# Substitutions in a minibinder against an Asanoa TrkA C-terminal domain protein

An arginine stood beside a patch of leucines and valines on the target's β-strands, placing a positive charge at the edge of a largely nonpolar site. The target was a TrkA C-terminal domain-containing protein from Asanoa, possibly just one domain of it, and the binder was an 86-residue miniprotein. All structures and binding effects here came from computed models of the complex, and none was measured.

Target sequence: MFVERTLLPGVGASHAVTTGRRQRIGVVAHHSGQRDVILYDPDDPGRAAATVALDGREARQVAELLAGTVAVDQLDTSVWRIRVPATSPYIGRLLPRGTPEVVVVVRADRAIAPHGDLTLLAGDLLVVVGDRTAVDKLAHALG

Starting binder: MSKEEKIEKYLEKTRLLFRVARLLFKLAGGVVDPDDEEDENDADLGVNPDPDFTLAQLREIYKAAKEQYKDTKKELKREREREREQ

In silico complex, binder last:
Amino acid sequence: MFVERTLLPGVGASHAVTTGRRQRIGVVAHHSGQRDVILYDPDDPGRAAATVALDGREARQVAELLAGTVAVDQLDTSVWRIRVPATSPYIGRLLPRGTPEVVVVVRADRAIAPHGDLTLLAGDLLVVVGDRTAVDKLAHALG
Amino acid sequence: MSKEEKIEKYLEKTRLLFRVARLLFKLAGGVVDPDDEEDENDADLGVNPDPDFTLAQLREIYKAAKEQYKDTKKELKREREREREQ
Repeated sequence: MFVERTLLPGVGASHAVTTGRRQRIGVVAHHSGQRDVILYDPDDPGRAAATVALDGREARQVAELLAGTVAVDQLDTSVWRIRVPATSPYIGRLLPRGTPEVVVVVRADRAIAPHGDLTLLAGDLLVVVGDRTAVDKLAHALG
Repeated sequence: MSKEEKIEKYLEKTRLLFRVARLLFKLAGGVVDPDDEEDENDADLGVNPDPDFTLAQLREIYKAAKEQYKDTKKELKREREREREQ
């Protein structure tokens, strides 16, 4: 699958792909941080048939829905960040205990020490210590 | 695994997070408490120098990691004293 890139002076960059069903979808990444998702007209490939404007938060949510996975960022060899998506089955449930060890939860720019009664909310950032395999299992469960 | 051993394993994890958080905060331009500088060489850590956290978030993680590490050390000390008295 080929990704076409076009620079848009004064705006940002546009990336587009053509799917196996000959549908063309694109994303315009603005310098402002806004992302436009574009469905192109199959009968006029340069023309947008539909456009949806997303801010950075909305774009991250859509990306997670499309990928079906939870974003995992490595901070160190054994220290990781996992974001709880809005679609997580764990929203409102107790923080998982065990491996990998969740040591800090970042919520609304505050760091919370995890205790036995802490329940997860959408957008929580879990700072965890563990190996890649354990972290991947937790991320899969959260998403 | 004994209660003491569980606490010891958690202490290792909180110590690692404290070291990583301290280094990341310093790299982002934060000022760490001089009393938090340990004899250990944090240059041995393989941290990602550009994590997707704001300076304010890194400060919060540093403070929380420090508190967790200190609290875990106290918990271990109390458990060792408890076991001696049995």

In the starting model, the binder's first helix laid L16, L17 and V20 across target valines, while its K13 formed a salt bridge with target E101. In the binder's loop, N48 paired backbones with target L75, and D52 and F53 met the arginine, target R81. The second helix covered the target from V103 to A113.

## Trial 1: Q57R

Q57R, in the second helix, was predicted to weaken binding greatly relative to the starting design. The glutamine had rested against target D109 and hydrogen-bonded to it, whereas the variant could not be placed reliably on the target. Arginine can pair with aspartate, but its longer side chain may not have fitted here. The starting design remained the current lead.

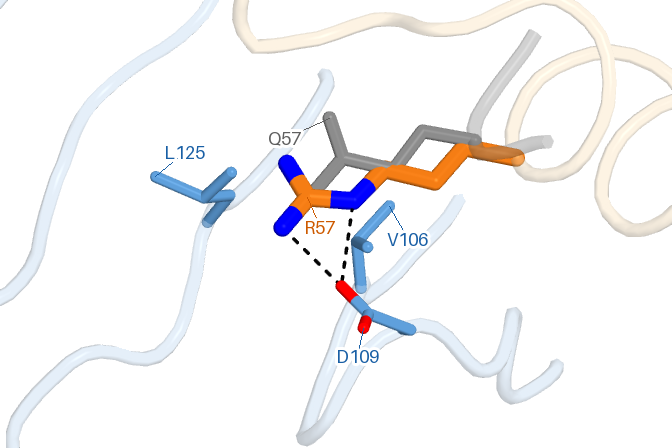
Q57R beside target V106, D109 and L125, with the old side chain gray, the new one orange and target residues blue. Only one of the repeated predictions is pictured each time, with dashes for its possible hydrogen bonds; some don't hold up in repeat predictions, and the text doesn't count them.

## Trial 2: G46W/A56V/Q68I

With G46W/A56V/Q68I, spanning the loop and second helix, the modelled interface improved greatly. Binder G46 had made a backbone hydrogen bond to target D76, and W46 instead lay against target Q74 and D76. Binder V56 grazed target D109, where alanine had made no consistent contact. Binder I68 gave up glutamine's hydrogen bond to the backbone of target V103 and packed against that valine, still touching target A113.

Added nonpolar contact may have helped, but no single substitution could be credited. All three were carried forward in the new lead.

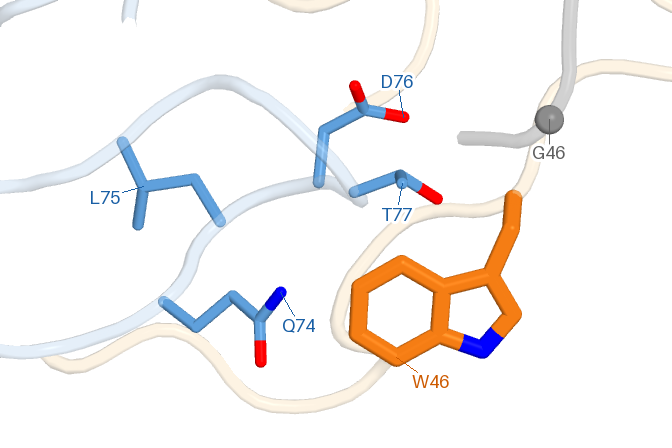
G46W with target Q74, L75, D76 and T77.

## Trial 3: W46K

The loop substitution W46K was predicted to destabilize the complex severely and was dropped. Tryptophan's packing against target Q74 and D76 gave way to a backbone hydrogen bond to D76, with no salt bridge despite the opposite charges. Elsewhere, binder D52 came close to the like-charged target D73, and binder E60 lost its packing against target R110. The cost may therefore have extended beyond the substituted position.

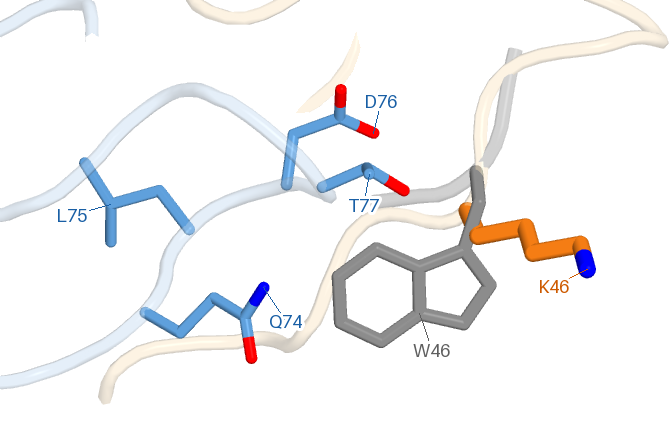
W46K alongside target residues Q74 to T77.

## Trial 4: N48R/V56T/I61W

N48R/V56T/I61W, in the loop and second helix, made the modelled interface deteriorate sharply. In the current lead, binder N48 hydrogen-bonded to the backbones of target Q74 and L75, binder V56 brushed target D109, and binder I61 sat against target V106. The variant had no dependable binding orientation. Crowding by arginine or tryptophan was plausible, but the effects could not be separated, and none of the substitutions was kept.

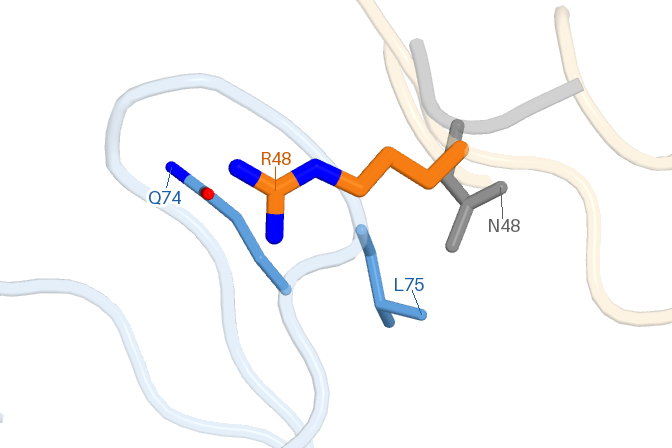
N48R near target Q74 and L75, with the variant overlaid on the earlier design's pose.

## Trial 5: L45K

L45K, in the loop, was predicted to weaken binding substantially and was discarded. The leucine had only skimmed target D76, yet with lysine the model settled on no clear complex. So slight a contact did not explain the loss, although leucine may have helped hold the binder's own loop in shape.

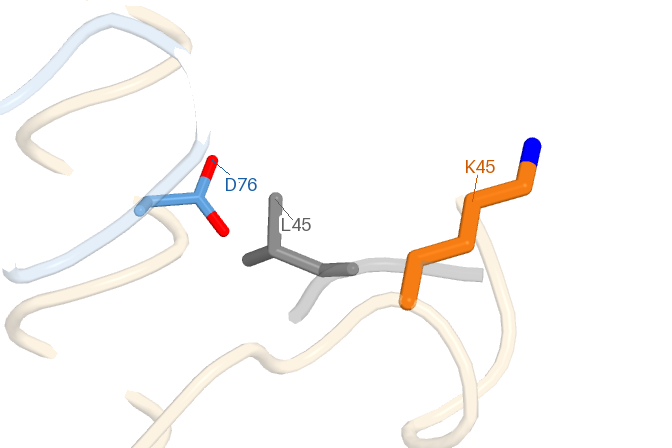
L45K next to target D76.

## Trial 6: Q57R

Q57R, this time made in the current lead, was predicted to destabilize the complex greatly. Glutamine had packed against target V106 and D109 and hydrogen-bonded to the latter, and arginine again left the binder's placement uncertain. The same result in two backgrounds suggested that fit mattered more here than an opposite charge. Glutamine stayed.

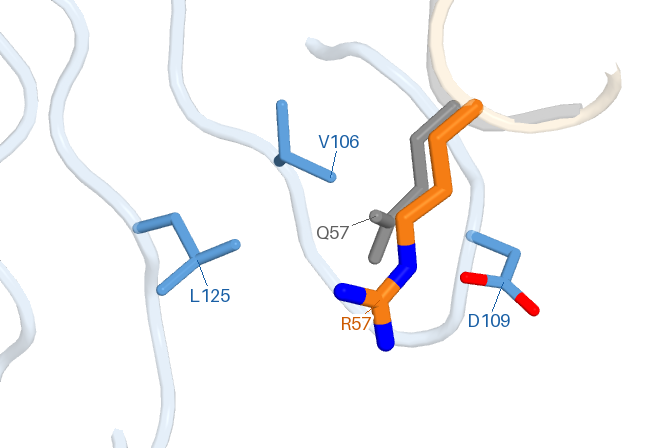
Q57R with target V106, D109 and L125, the variant superimposed on the earlier design's pose.

## Trial 7: L24A

After L24A in the first helix, the modelled interface deteriorated severely. Leucine had made only marginal contact with target L75, but the alanine variant yielded no trustworthy bound arrangement. The target contacts did not account for this. The larger side chain may have supported the binder's fold, and it was retained.

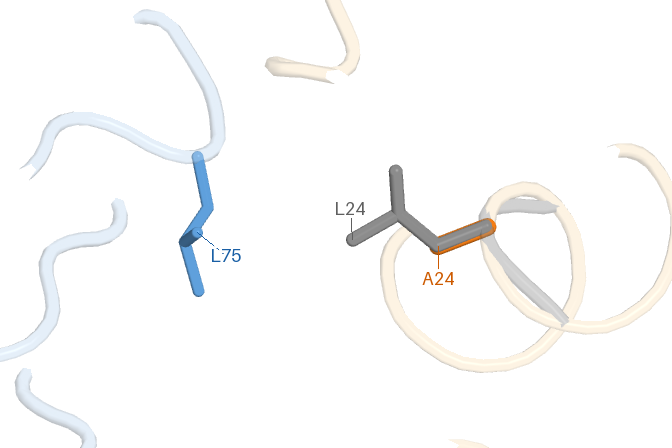
L24A near target L75, with the variant placed on the earlier design's pose.

## Trial 8: W46N

W46N, in the loop, was predicted to strengthen binding and gave the new lead. It exchanged tryptophan's packing against target Q74 and D76 for a backbone hydrogen bond to D76. Binder V56 now packed against target D109, and binder Q57 moved its hydrogen bond from that residue to the backbone of target A108. Binder D52 lost its packing against target R81.

Glycine and lysine had also bonded to target D76 through the backbone, so that bond alone could not explain the gain. Asparagine may have favored a loop shape that seated the rest of the binder better.

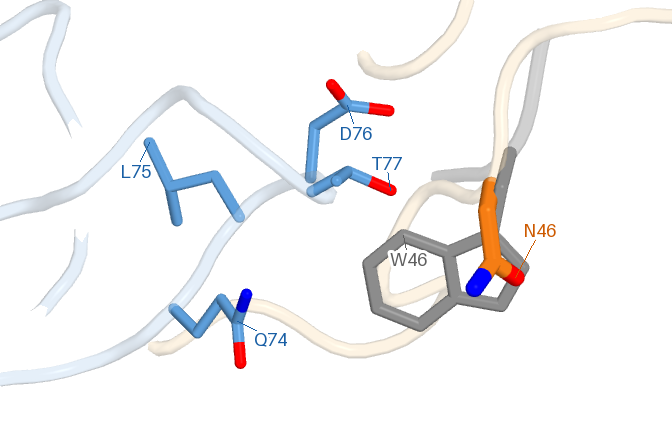
W46N beside target Q74, L75, D76 and T77.

## Trial 9: I61F

I61F, in the second helix, was predicted to weaken binding sharply and was not kept. Isoleucine had rested on target V106, while the phenylalanine variant had no well-defined position on the target. Both side chains are hydrophobic, so the likely difficulty was the size and shape of the ring. The tryptophan in trial 4 fitted this reading, though it had come with other substitutions.

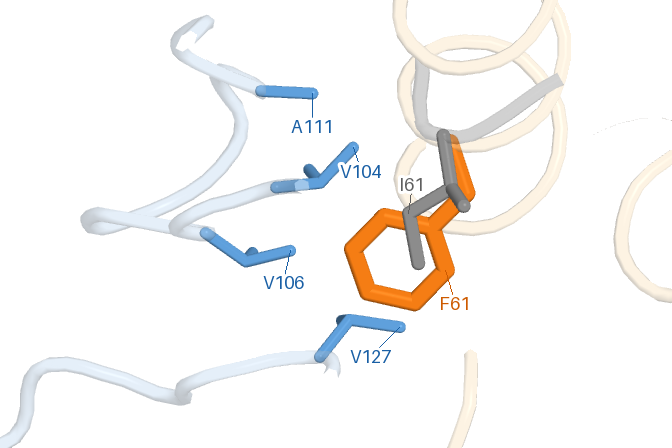
I61F among target V104, V106, A111 and V127, with the variant overlaid on the earlier design's pose.

## Trial 10: F53Y

The loop substitution F53Y was predicted to destabilize the complex greatly. Phenylalanine had nestled against target L75, R81 and L125, and with tyrosine no reliable complex emerged. The added hydroxyl may have lacked room or a hydrogen-bond partner among the leucines, since burying an unpaired polar group is costly. The current lead was unchanged.

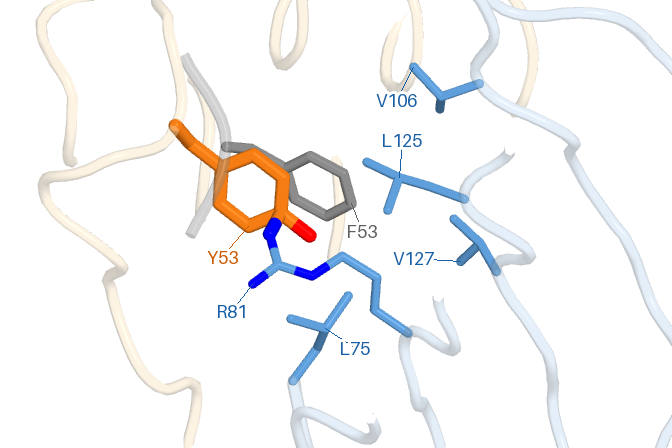
F53Y with target L75, R81, V106, L125 and V127.

## Trial 11: D52P

With D52P in the loop, the modelled interface improved, and the variant became the current lead. Aspartate had formed a salt bridge and a backbone hydrogen bond with target R81. Proline lost the salt bridge, kept the backbone bond and packed against target D73 and R81. Its ring may have stiffened the loop while adding contact, and removing a negative charge near target D73 may also have helped.

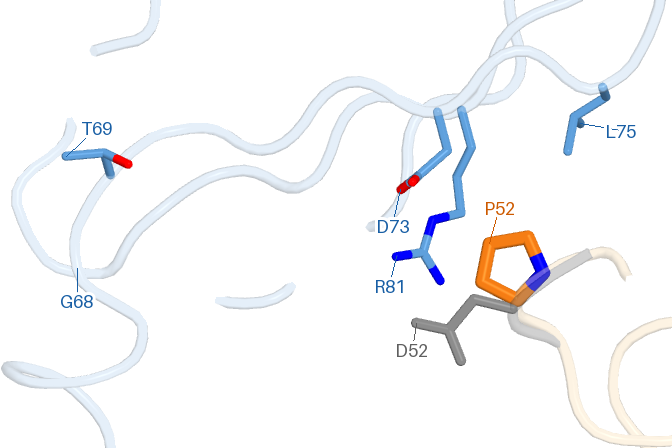
D52P near target D73, L75 and R81.

## Trial 12: L16G

L16G, in the first helix, was predicted to weaken binding greatly and was set aside. Leucine had packed against target V79, which glycine scarcely reached. The lost hydrophobic contact probably contributed, and glycine's flexibility may also have loosened the helix.

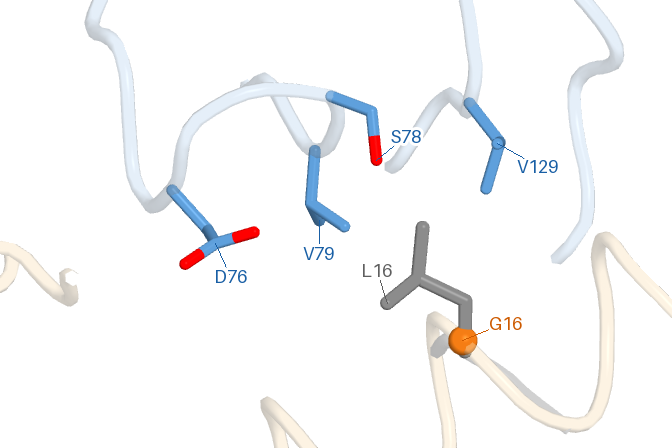
L16G opposite target D76, S78, V79 and V129.

## Trial 13: F53L

F53L, in the loop, made the modelled interface deteriorate. Leucine kept the contacts with target L75 and R81 but no longer reached target L125. Binder Q57 lost its packing against target V106 and switched its hydrogen bond from target A108 to D109, while binder E60 gained one to the backbone of target A111. Leucine apparently suited the nonpolar surroundings but filled them less well, and phenylalanine was retained.

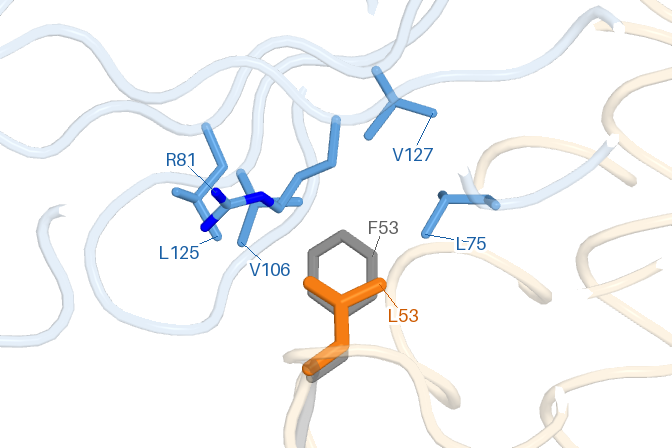
F53L among target L75, R81, V106, L125 and V127.

## Trial 14: P52S

P52S, also in the loop, was predicted to destabilize the complex substantially. Serine hydrogen-bonded to target R81 but lacked proline's packing against target D73 and R81. Binder Q57 again traded target A108 for D109 as its partner. Because serine is also uncharged, proline's advantage over aspartate probably involved the ring's packing or rigidity, beyond removal of the charge. Proline stayed in the current lead.

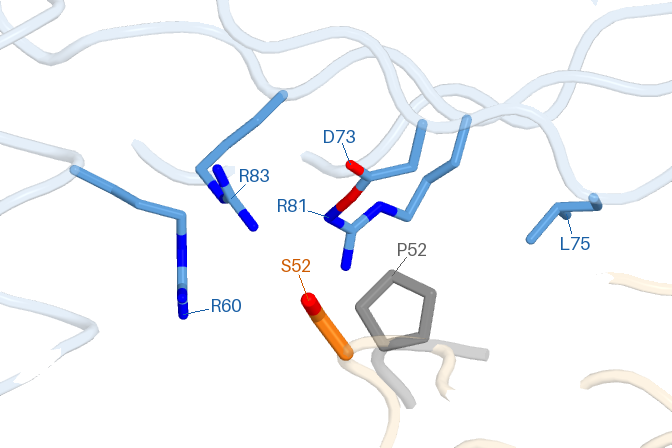
P52S with target D73, L75, R81 and R83.

## Trial 15: V56K

V56K, in the second helix, left predicted binding about the same and was not adopted. Lysine lay against target D109 as valine had, without forming a salt bridge. Binder V47 gained contact with target D76, and the hydrogen bond from binder Q57 shifted from target A108 to D109. Binder position 56 thus seemed tolerant, and the switch at Q57 was probably not decisive by itself.

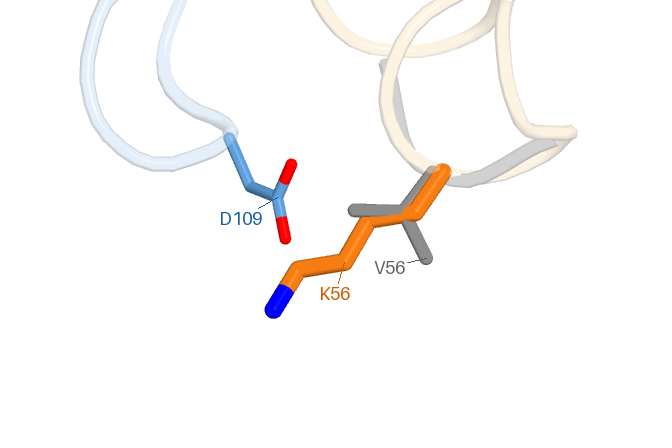
V56K beside target D109.

## Trial 16: T14I

T14I, in the first helix, was predicted to weaken binding. Isoleucine packed against target V103, which threonine had only brushed. However, binder I68 lost its own contact with that valine, and binder L17 lost contact with target V104. The new packing seemed to come at the expense of existing contacts, and threonine was kept.

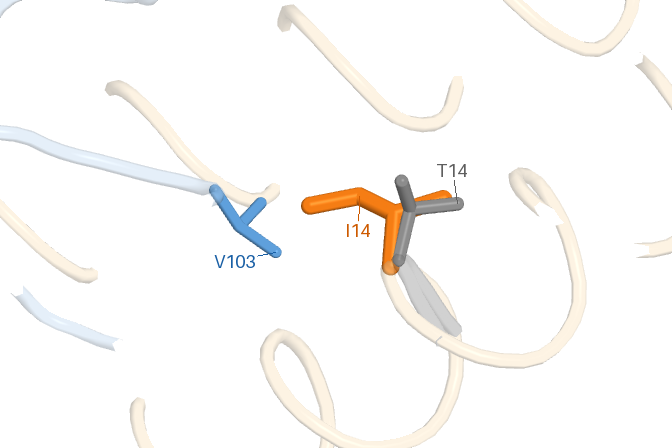
T14I next to target V103.

## Trial 17: E60D

With E60D in the second helix, the modelled interface deteriorated sharply. Glutamate had lain against target R110 and A111, whereas aspartate made only glancing contact with them and with target D109. Binder V56 also lost its packing against D109, and binder Q57 its bond to the backbone of target A108. As the charge was unchanged, the extra reach of glutamate probably mattered. The substitution was dropped.

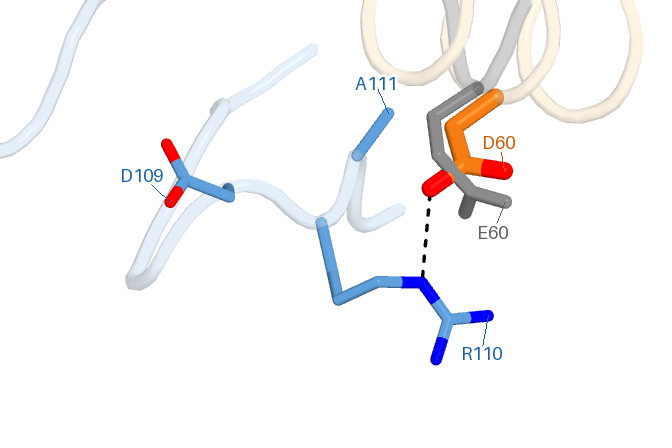
E60D facing target D109, R110 and A111.

## Trial 18: L16P

L16P, in the first helix, was predicted to destabilize the complex and was not kept. Leucine's packing against target V79 gave way to faint contacts with target S78, V79 and V129, and binder K13 lost its salt bridge to target E101. Proline may have distorted the helix. The contacts did not clearly explain why it cost less than glycine.

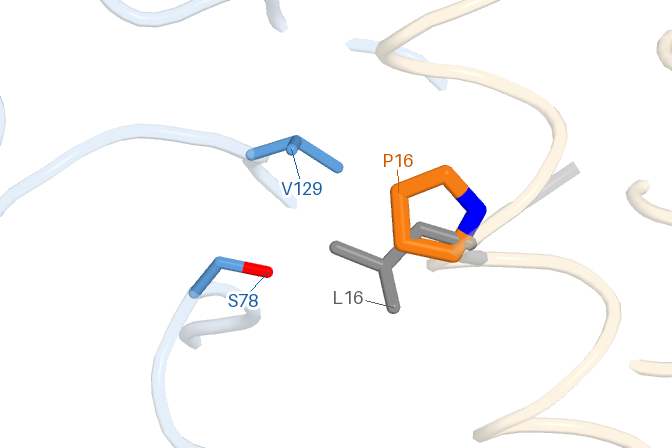
L16P near target S78 and V129, with the old binder overlaid on the new pose.

## The best design

The best design was the one from trial 11, carrying G46N/D52P/A56V/Q68I. Together these substitutions were predicted to strengthen binding greatly over the start, and the interface was modelled with confidence.

Final binder: MSKEEKIEKYLEKTRLLFRVARLLFKLAGGVVDPDDEEDENDADLNVNPDPPFTLVQLREIYKAAKEIYKDTKKELKREREREREQ

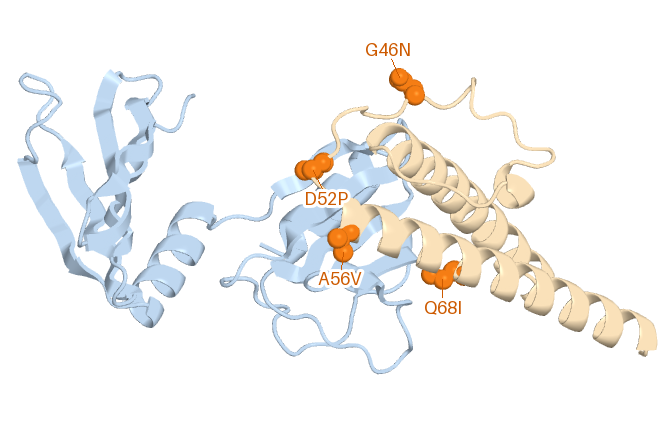
The whole final complex, with the target pale blue, the binder pale orange and side chains that differ from the start as orange spheres.

## What the predictions favored

Along the binder's first helix, the predictions favored leucine at position 16, against target V79. Binder L17 and V20 extended the nonpolar cover, and binder Y10 and K13 met target E101, though these four were never varied.

In the binder's loop, the best model had N46 and N48 making backbone hydrogen bonds to target D76 and L75. Around target R81, the predictions favored close packing over a salt bridge, with proline at binder position 52 and phenylalanine at 53, the latter reaching target L125.

In the second helix, they favored glutamine at position 57 and isoleucine at 61 against target V106, and the full length of glutamate at 60 against target R110 and A111. Binder position 56 accepted valine or lysine. Binder I68 covered target V103 and A113, although its contribution was never isolated.

The predictions argued against arginine at binder position 57, lysine at 45 or 46, an aromatic ring at 61, tyrosine or leucine at 53, serine at 52, aspartate at 60, isoleucine at 14 and helix breakers at 16. They also favored keeping binder L24 and L45, however little these touched the target. Adding a positive charge near a target aspartate never improved predicted binding, and side chains of fitting size and shape generally fared better.